# Nanobody substitutions against a DUF3006 protein

The target was a DUF3006 domain-containing protein from Bacillota.

Target sequence: MKYTIDRFEGKWAVCEGENGKMVNIEKSKLPKSARAGDVIVQENGQFRVNKKETEKRRKEIEELMSEIFEK

Starting nanobody, numbered sequentially along the chain: QVQLVEYGGGSVQAGGYLRLSCVASGSLFESGIVGWYRQAPGKERELVASIFGSWLTRYADSVKGRFTISRDNAKNTVYLQMNSLKPEDTAVYYCAAMPLTSREPSYWGQGTQVTVSS

The two are predicted to dock like this:
């Protein structure tokens, strides 16, 4: 399971799942380094930031936003 | 079904400021791209600013440093703060939303007039 962190609200990270649905994950279950825009992956009951997926997701979104600007 | 309504347009003198609001009737804003467009008389519609989720923003070069797009998820609202307004910013401003599933702007507001006089 992978999620993109959208924002932090109190003790929660509000995250977007693969289907675009929003879920809340406790900040205490995330690495201290996690930031909005990071992709986190749950493996063996733990969450970690996946740097490759984070960069991939950011590039995908930036490409879509760029296409909107050119139209 | 998502409906978008723009608020906050009006007339100001050059150097002034306005804040536009785009209020949505659905939850599309949380996971999609929302953009502000403008169309001046006799010109084509142009994208001014866009935001994805709560964390990724982009701006047209003509407004960088003067305009800021932001969102308030509790109110399902996206804002455009317009500072240091110039007469060339005069236009009808539209908000549009693109769900990631469609990859096209699918929803448009009716527009709000912004007039900047010298």
């Amino acid at each position: 399971m992978k999620y993109t962190i959208d924002r932090f609200e109190g003790k929660w990270a509000v995250c977007e799942g693969e289907n675009g649905k929003m879920v809340n994950i406790e900040k205490s279950k995330l690495p201290k380094s996690a930031r909005a825009g990071d992709v986190i992956v749950q493996e063996n009951g733990q969450f970690r930031v996946n740097k490759k997926e984070t960069e991939k997701r950011r590039k995908e979104i930036e490409e879509l936003m760029s296409e909107i600007f050119e139209k | 079904q998502v409906q978008l309504v723009e608020y906050g347009g009006g007339s100001v003198q050059a150097g002034g400021y306005l804040r536009l609001s785009c209020v949505a009737s659905g939850s599309l804003f949380e996971s999609g791209i929302v953009g502000w467009y403008r169309q001046a008389p006799g010109k084509e519609r142009e994208l001014v600013a866009s935001i994805f989720g709560s964390w990724l923003t982009r701006y047209a070069d003509s407004v960088k440093g003067r305009f800021t797009i932001s969102r308030d998820n509790a109110k399902n609202t996206v804002y455009l703060q317009m500072n240091s307004l110039k007469p060339e910013d005069t236009a009808v401003y539209y908000c549009a939303a693109m769900p990631l599933t469609s990859r096209e702007p699918s929803y448009w507001g009716q527009g709000t007039q912004v007039t900047v006089s010298s």

All structures and effects on binding described here came from computation, and none was measured.

## Along the target's 57–69 helix

Step 1 made R58F in CDR2. The binder's Arg58 had hydrogen-bonded to the target's Ser66 and Glu62 backbone, and lay against Met65, Ser66 and Phe69. The substitution was predicted to be harmful and was dropped. The variant could not be placed reliably, perhaps because a phenyl ring cannot replace those hydrogen bonds.

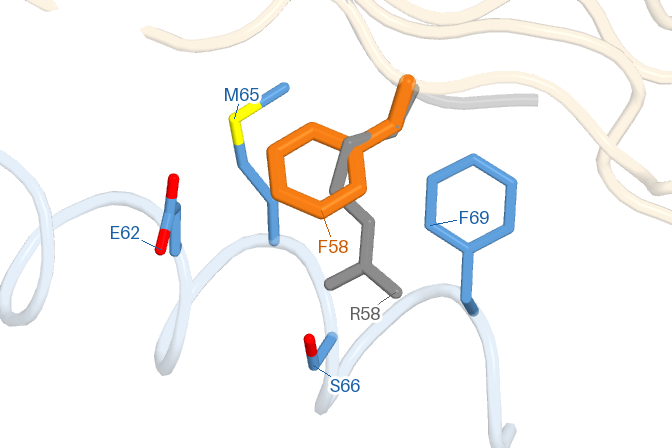
R58F beside the target's Glu62, Met65, Ser66 and Phe69, with the old side chain gray, the new one orange and target residues blue. In every panel, a dashed line is a polar contact in that particular model; the text counts only contacts that most of the models share.

Step 2 combined S31W, Y59W and L100D. Ser31 had only grazed the target's Glu16 and Gly20, Tyr59 its Phe69, and Leu100 its Glu16, Arg57 and Leu64. The set was computed to be neutral and was not kept. Trp59 still brushed Phe69, while Trp31 and Asp100 made no lasting contact, suggesting that these positions were peripheral.

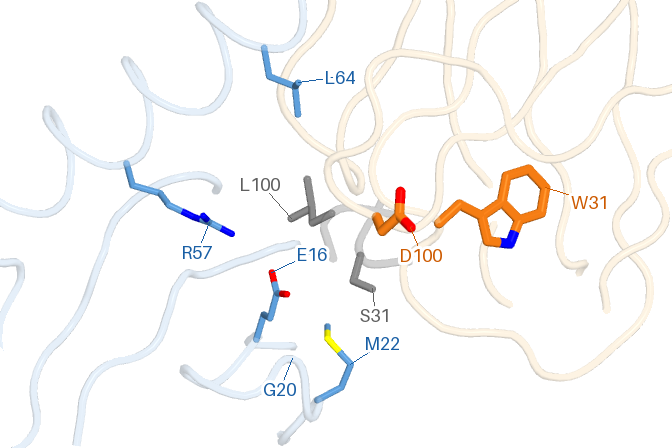
L100D and S31W with the target's Glu16, Gly20, Met22, Arg57 and Leu64.

Step 3 introduced I33F, M98F and S106L. Ile33 in CDR1 had rested on the target's Leu64, Met65 and Ile68, and Met98 in CDR3 on Leu64 and Ile68; Ser106 had no consistent partner. The modelled interaction got stronger, and this became the running best.

Phe33 additionally reached Ile61 and Phe69, Phe98 touched Ile68 and Phe69, and Leu106 stayed clear. The binder's Tyr37 also met Phe69, and its Arg58 gained a salt bridge to Glu70 while giving up some packing. Aromatic rings plausibly covered this hydrophobic helix face better, though no single substitution could be credited.

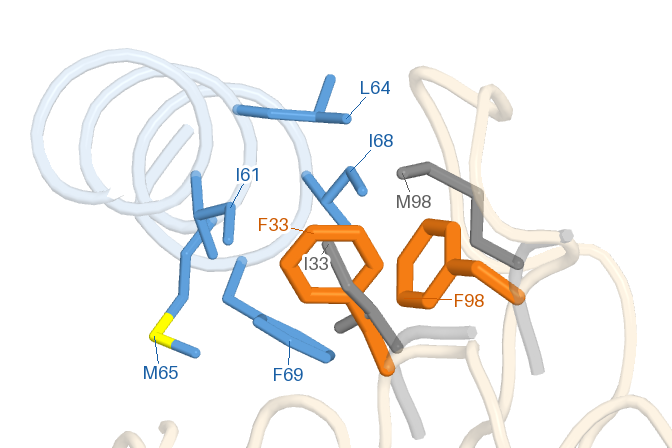
I33F and M98F with the target's Ile61, Leu64, Met65, Ile68 and Phe69.

Step 4 tried R58N, replacing the arginine that now touched the target's Met65, hydrogen-bonded to Ser66 and paired with Glu70. The variant was much less likely to bind, by the model, and was discarded. No dependable pose emerged. Asparagine is polar, but probably lacked the necessary reach and charge.

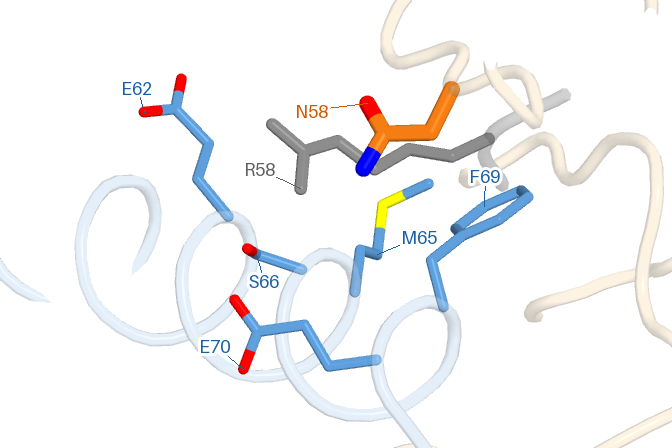
R58N with the target's Glu62, Met65, Ser66, Phe69 and Glu70.

## CDR3 and neighboring positions

Step 5 brought together S50R, L100K and R103I. Ser50 had sat against the target's Met65 and Phe69, Leu100 had skimmed Glu16 and Leu64, and Arg103 had skimmed Glu67 and Ile68. The set was predicted to be harmless but no improvement, so the running best stood.

Arg50 kept serine's partners, Lys100 formed a salt bridge with Glu16, and Ile103 made no stable contact. The binder's Arg58 traded its Ser66 and Glu70 bonds for a salt bridge to Glu62, and approached the target's own, like-charged Arg58. Gains and losses may have cancelled.

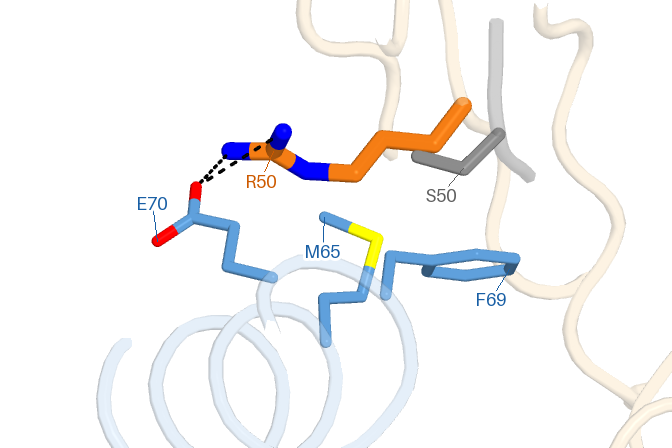
S50R with the target's Met65, Phe69 and Glu70.

Step 6 made P99D at a CDR3 proline with no persistent target contact. It was computed to be favorable and joined the running best. Asp99 had no such contact either, so the contacts did not explain the gain.

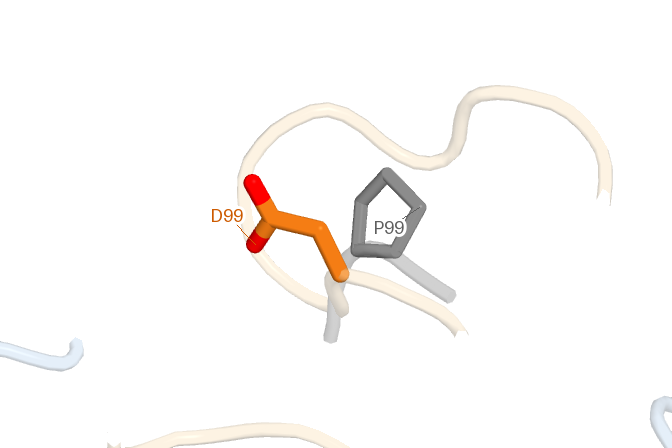
P99D, with no target residue near enough to draw.

## Around the target's Ile61, Met65 and Phe69

Step 7 repeated R58N in the new running best, where the binder's Arg58 touched Met65 and paired with Glu70. The modelled interaction got weaker, and arginine stayed. Asn58 retained Met65 but lost the salt bridge, again pointing to a need for length and charge.

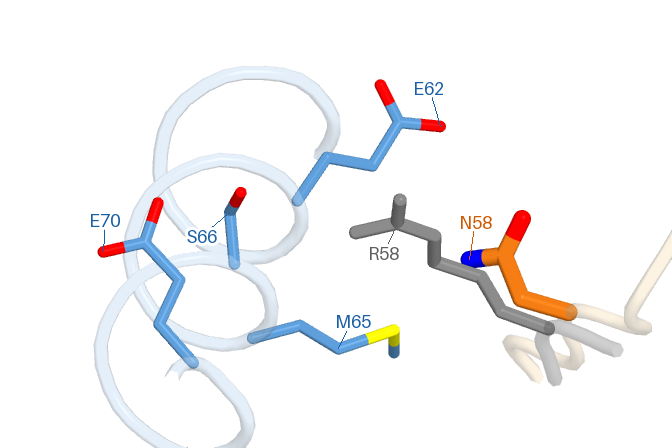
R58N with the target's Glu62, Met65, Ser66 and Glu70.

Step 8 tested G35L, at a CDR1 glycine that scarcely reached the target's Phe69. Predicted binding was about the same, and glycine was retained. Leu35 contacted Met65 and Phe69, but the binder's Tyr37 and Leu47 lost Phe69, and its Phe33 lost Ile68. The added bulk seemed mainly to redistribute packing.

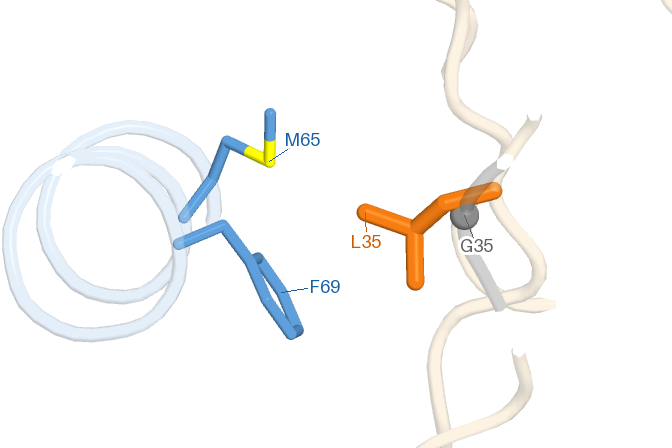
G35L with the target's Met65 and Phe69.

Step 9 made L56D in CDR2, where leucine had lain against the target's Ile61 and Met65. This was computed to be strongly unfavorable and was dropped. The binding pose became uncertain. A carboxylate probably suited this nonpolar patch poorly, since it is costly to remove from water.

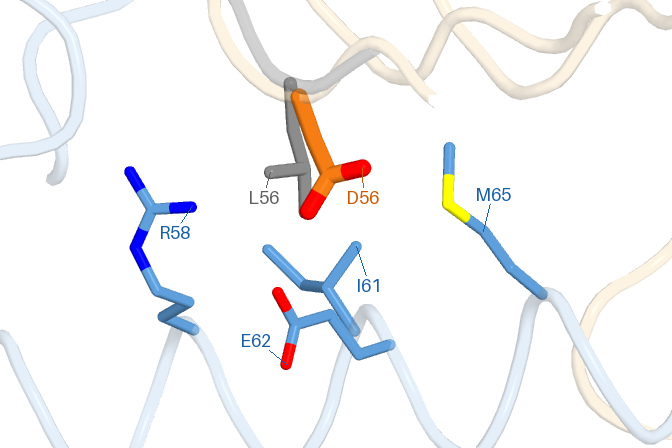
L56D, laid onto the earlier design's pose, with the target's Arg58, Ile61, Glu62 and Met65.

Step 10 combined F33M, L56D and F98S. Phe33 had spanned the target's Ile61, Leu64, Met65, Ile68 and Phe69; Leu56 had touched Ile61 and Met65, and Phe98 had touched Ile68. The trio was predicted to be harmful and was set aside.

Met33 lost Ile61, Asp56 lost Met65, and Ser98 still met Ile68. Reduced hydrophobic coverage was a likely cause. The binder's Arg103 gained a salt bridge to Glu67, though whether that softened the loss relative to L56D alone was unclear.

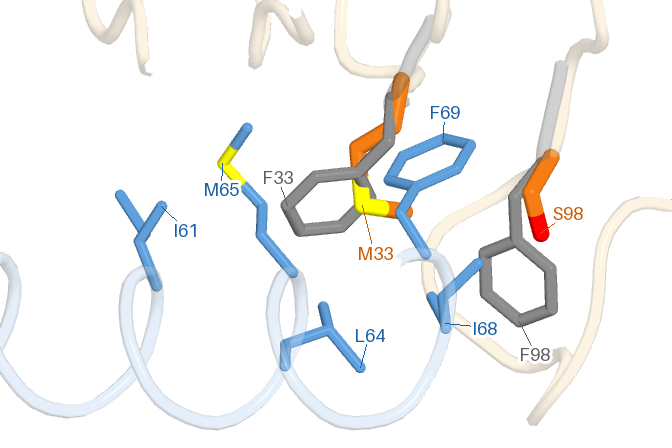
F33M and F98S with the target's Ile61, Leu64, Met65, Ile68 and Phe69.

Step 11 tried L56S, again replacing the leucine on the target's Ile61 and Met65. By the model, the variant was less likely to bind, so leucine stayed. Ser56 hardly reached either partner, and the binder's Phe33 and Tyr37 lost Phe69. Even an uncharged polar residue fell short, suggesting that hydrophobic bulk mattered here.

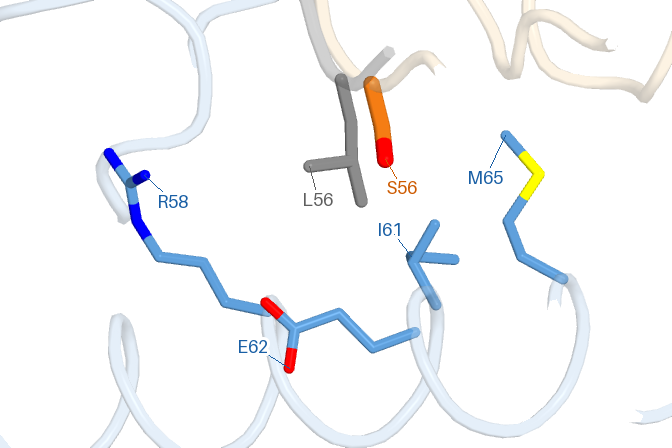
L56S with the target's Arg58, Ile61, Glu62 and Met65.

## Between the target's strands and helix

Step 12 changed CDR2 with F52H, G53L and S54N. Phe52 had rested on the target's Ile61, and Gly53 had grazed Asp6. Ser54 had hydrogen-bonded to Asp6, including through the backbone, and touched Arg7. The modelled interaction got much weaker, and the set was discarded.

His52 kept Ile61 and Leu53 pressed against Asp6, but Asn54 lost the hydrogen bonds. Bulk in place of glycine may have displaced the loop, although no substitution was isolated.

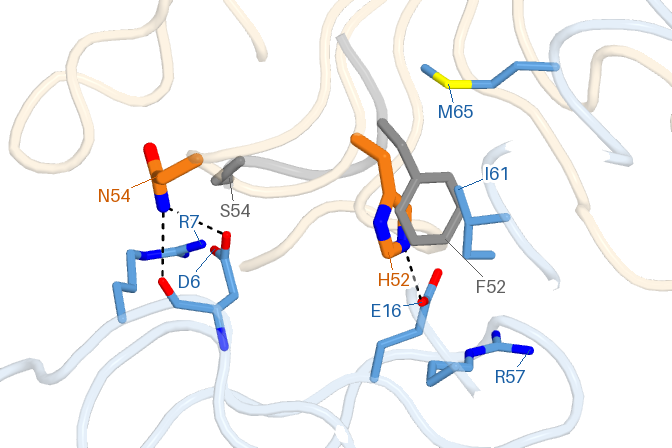
S54N and F52H with the target's Asp6, Arg7, Glu16, Arg57, Ile61 and Met65.

Step 13 made F52Y, adding a hydroxyl to the ring lying on the target's Ile61. It was predicted to be helpful and entered the running best. Tyr52 kept that packing and hydrogen-bonded to Glu16 and Arg57. The hydroxyl, able both to donate and accept, likely suited this polar edge of the hydrophobic patch.

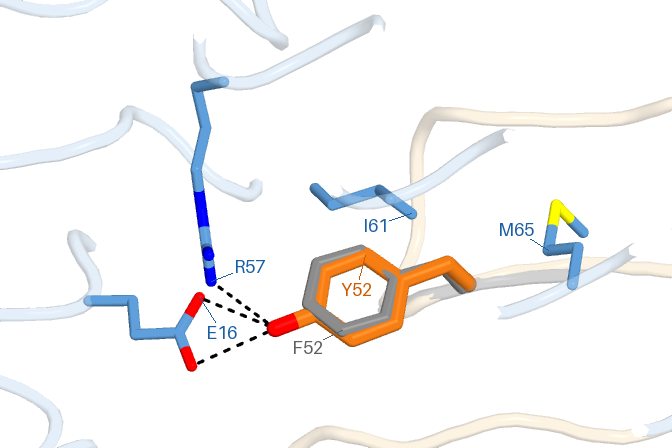
F52Y with the target's Glu16, Arg57, Ile61 and Met65.

## The helix face and CDR2

Step 14 tested S50D, at the serine touching the target's Phe69. It was computed to be unfavorable and was not kept. Asp50 touched Met65 instead, and the salt bridge from the binder's Glu30 to the target's Arg7 disappeared. A short acid probably fitted these nonpolar surroundings poorly, whereas arginine, tolerated in step 5, has a long aliphatic stem.

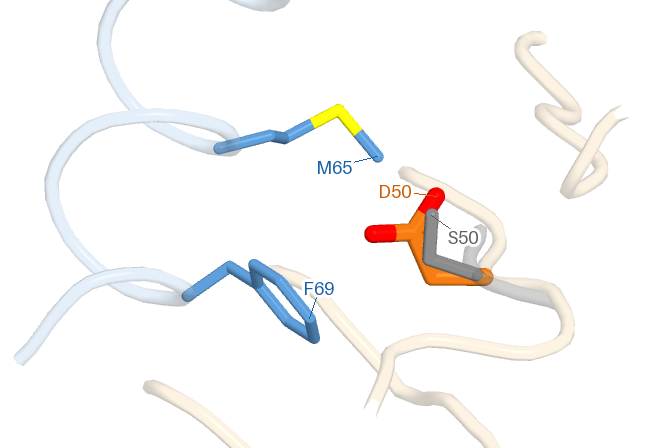
S50D with the target's Met65 and Phe69.

Step 15 made F33W, enlarging the ring that contacted the target's Ile61, Leu64, Met65, Ile68 and Phe69. The substitution was predicted to be very harmful, and phenylalanine remained. Trp33 lost Ile61 and Phe69, and the binder's Tyr37 lost its hydrogen bond to the Phe69 backbone. The indole was probably too large to seat well.

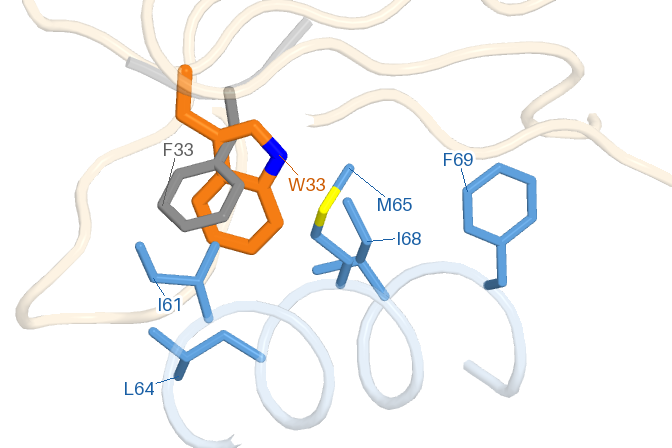
F33W with the target's Ile61, Leu64, Met65, Ile68 and Phe69.

Step 16 combined Y52F, S54N and R58K. Tyr52 had hydrogen-bonded to the target's Glu16 and Arg57, and Ser54 to Asp6. The binder's Arg58 had bonded to Ser66, Glu70 and the Glu62 backbone. The modelled interaction got weaker, leaving the running best unchanged.

Phe52 kept only Ile61, and Lys58 touched Met65, Ser66 and Phe69 without arginine's polar bonds. These losses plausibly shared the blame. Asn54 preserved the Asp6 hydrogen bonds, so asparagine did not inevitably break them.

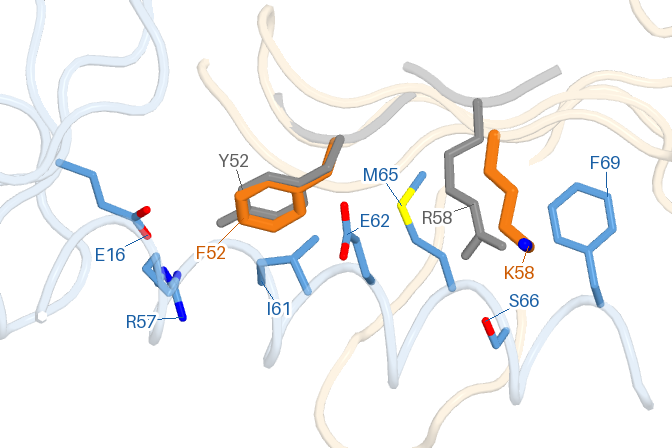
R58K and Y52F with the target's Glu16, Arg57, Ile61, Glu62, Met65, Ser66 and Phe69.

## What the predictions favor

The best design carried I33F, F52Y, M98F, P99D and S106L. It had a confidently modelled interface and was far more likely to bind than the start, by the model.

Final sequence: QVQLVEYGGGSVQAGGYLRLSCVASGSLFESGFVGWYRQAPGKERELVASIYGSWLTRYADSVKGRFTISRDNAKNTVYLQMNSLKPEDTAVYYCAAFDLTSREPLYWGQGTQVTVSS

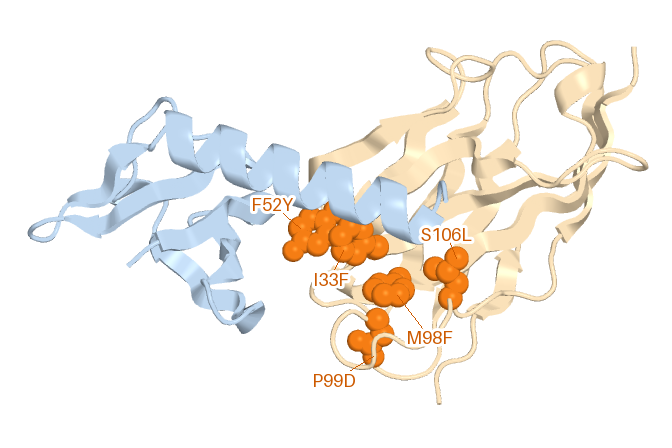
The whole final complex, with the target pale blue, the binder pale orange and side chains differing from the start as orange spheres.

The predictions favored hydrophobic coverage of the target's Ile61, Leu64, Met65, Ile68 and Phe69. The binder's Phe33 spanned this face and Leu56 covered Ile61 and Met65, supported by Tyr37, Leu47, Phe98 and, in the final model, Leu106.

Around that core, they favored precisely placed polar groups: Tyr52 for the target's Glu16 and Arg57, and arginine at binder position 58 for Glu62, Ser66 and Glu70. The binder's Ser54 held Asp6, its Glu30 paired with Arg7, and its Trp55 lay between strands and helix, though none was tested alone. Asp99 was favored for unexplained reasons.

On the binder, the predictions argued against tryptophan at 33, aspartate at 50, aspartate or serine at 56, and phenylalanine or asparagine at 58. Lysine at 58 and bulk at 53 were also suspect, but appeared only in combinations.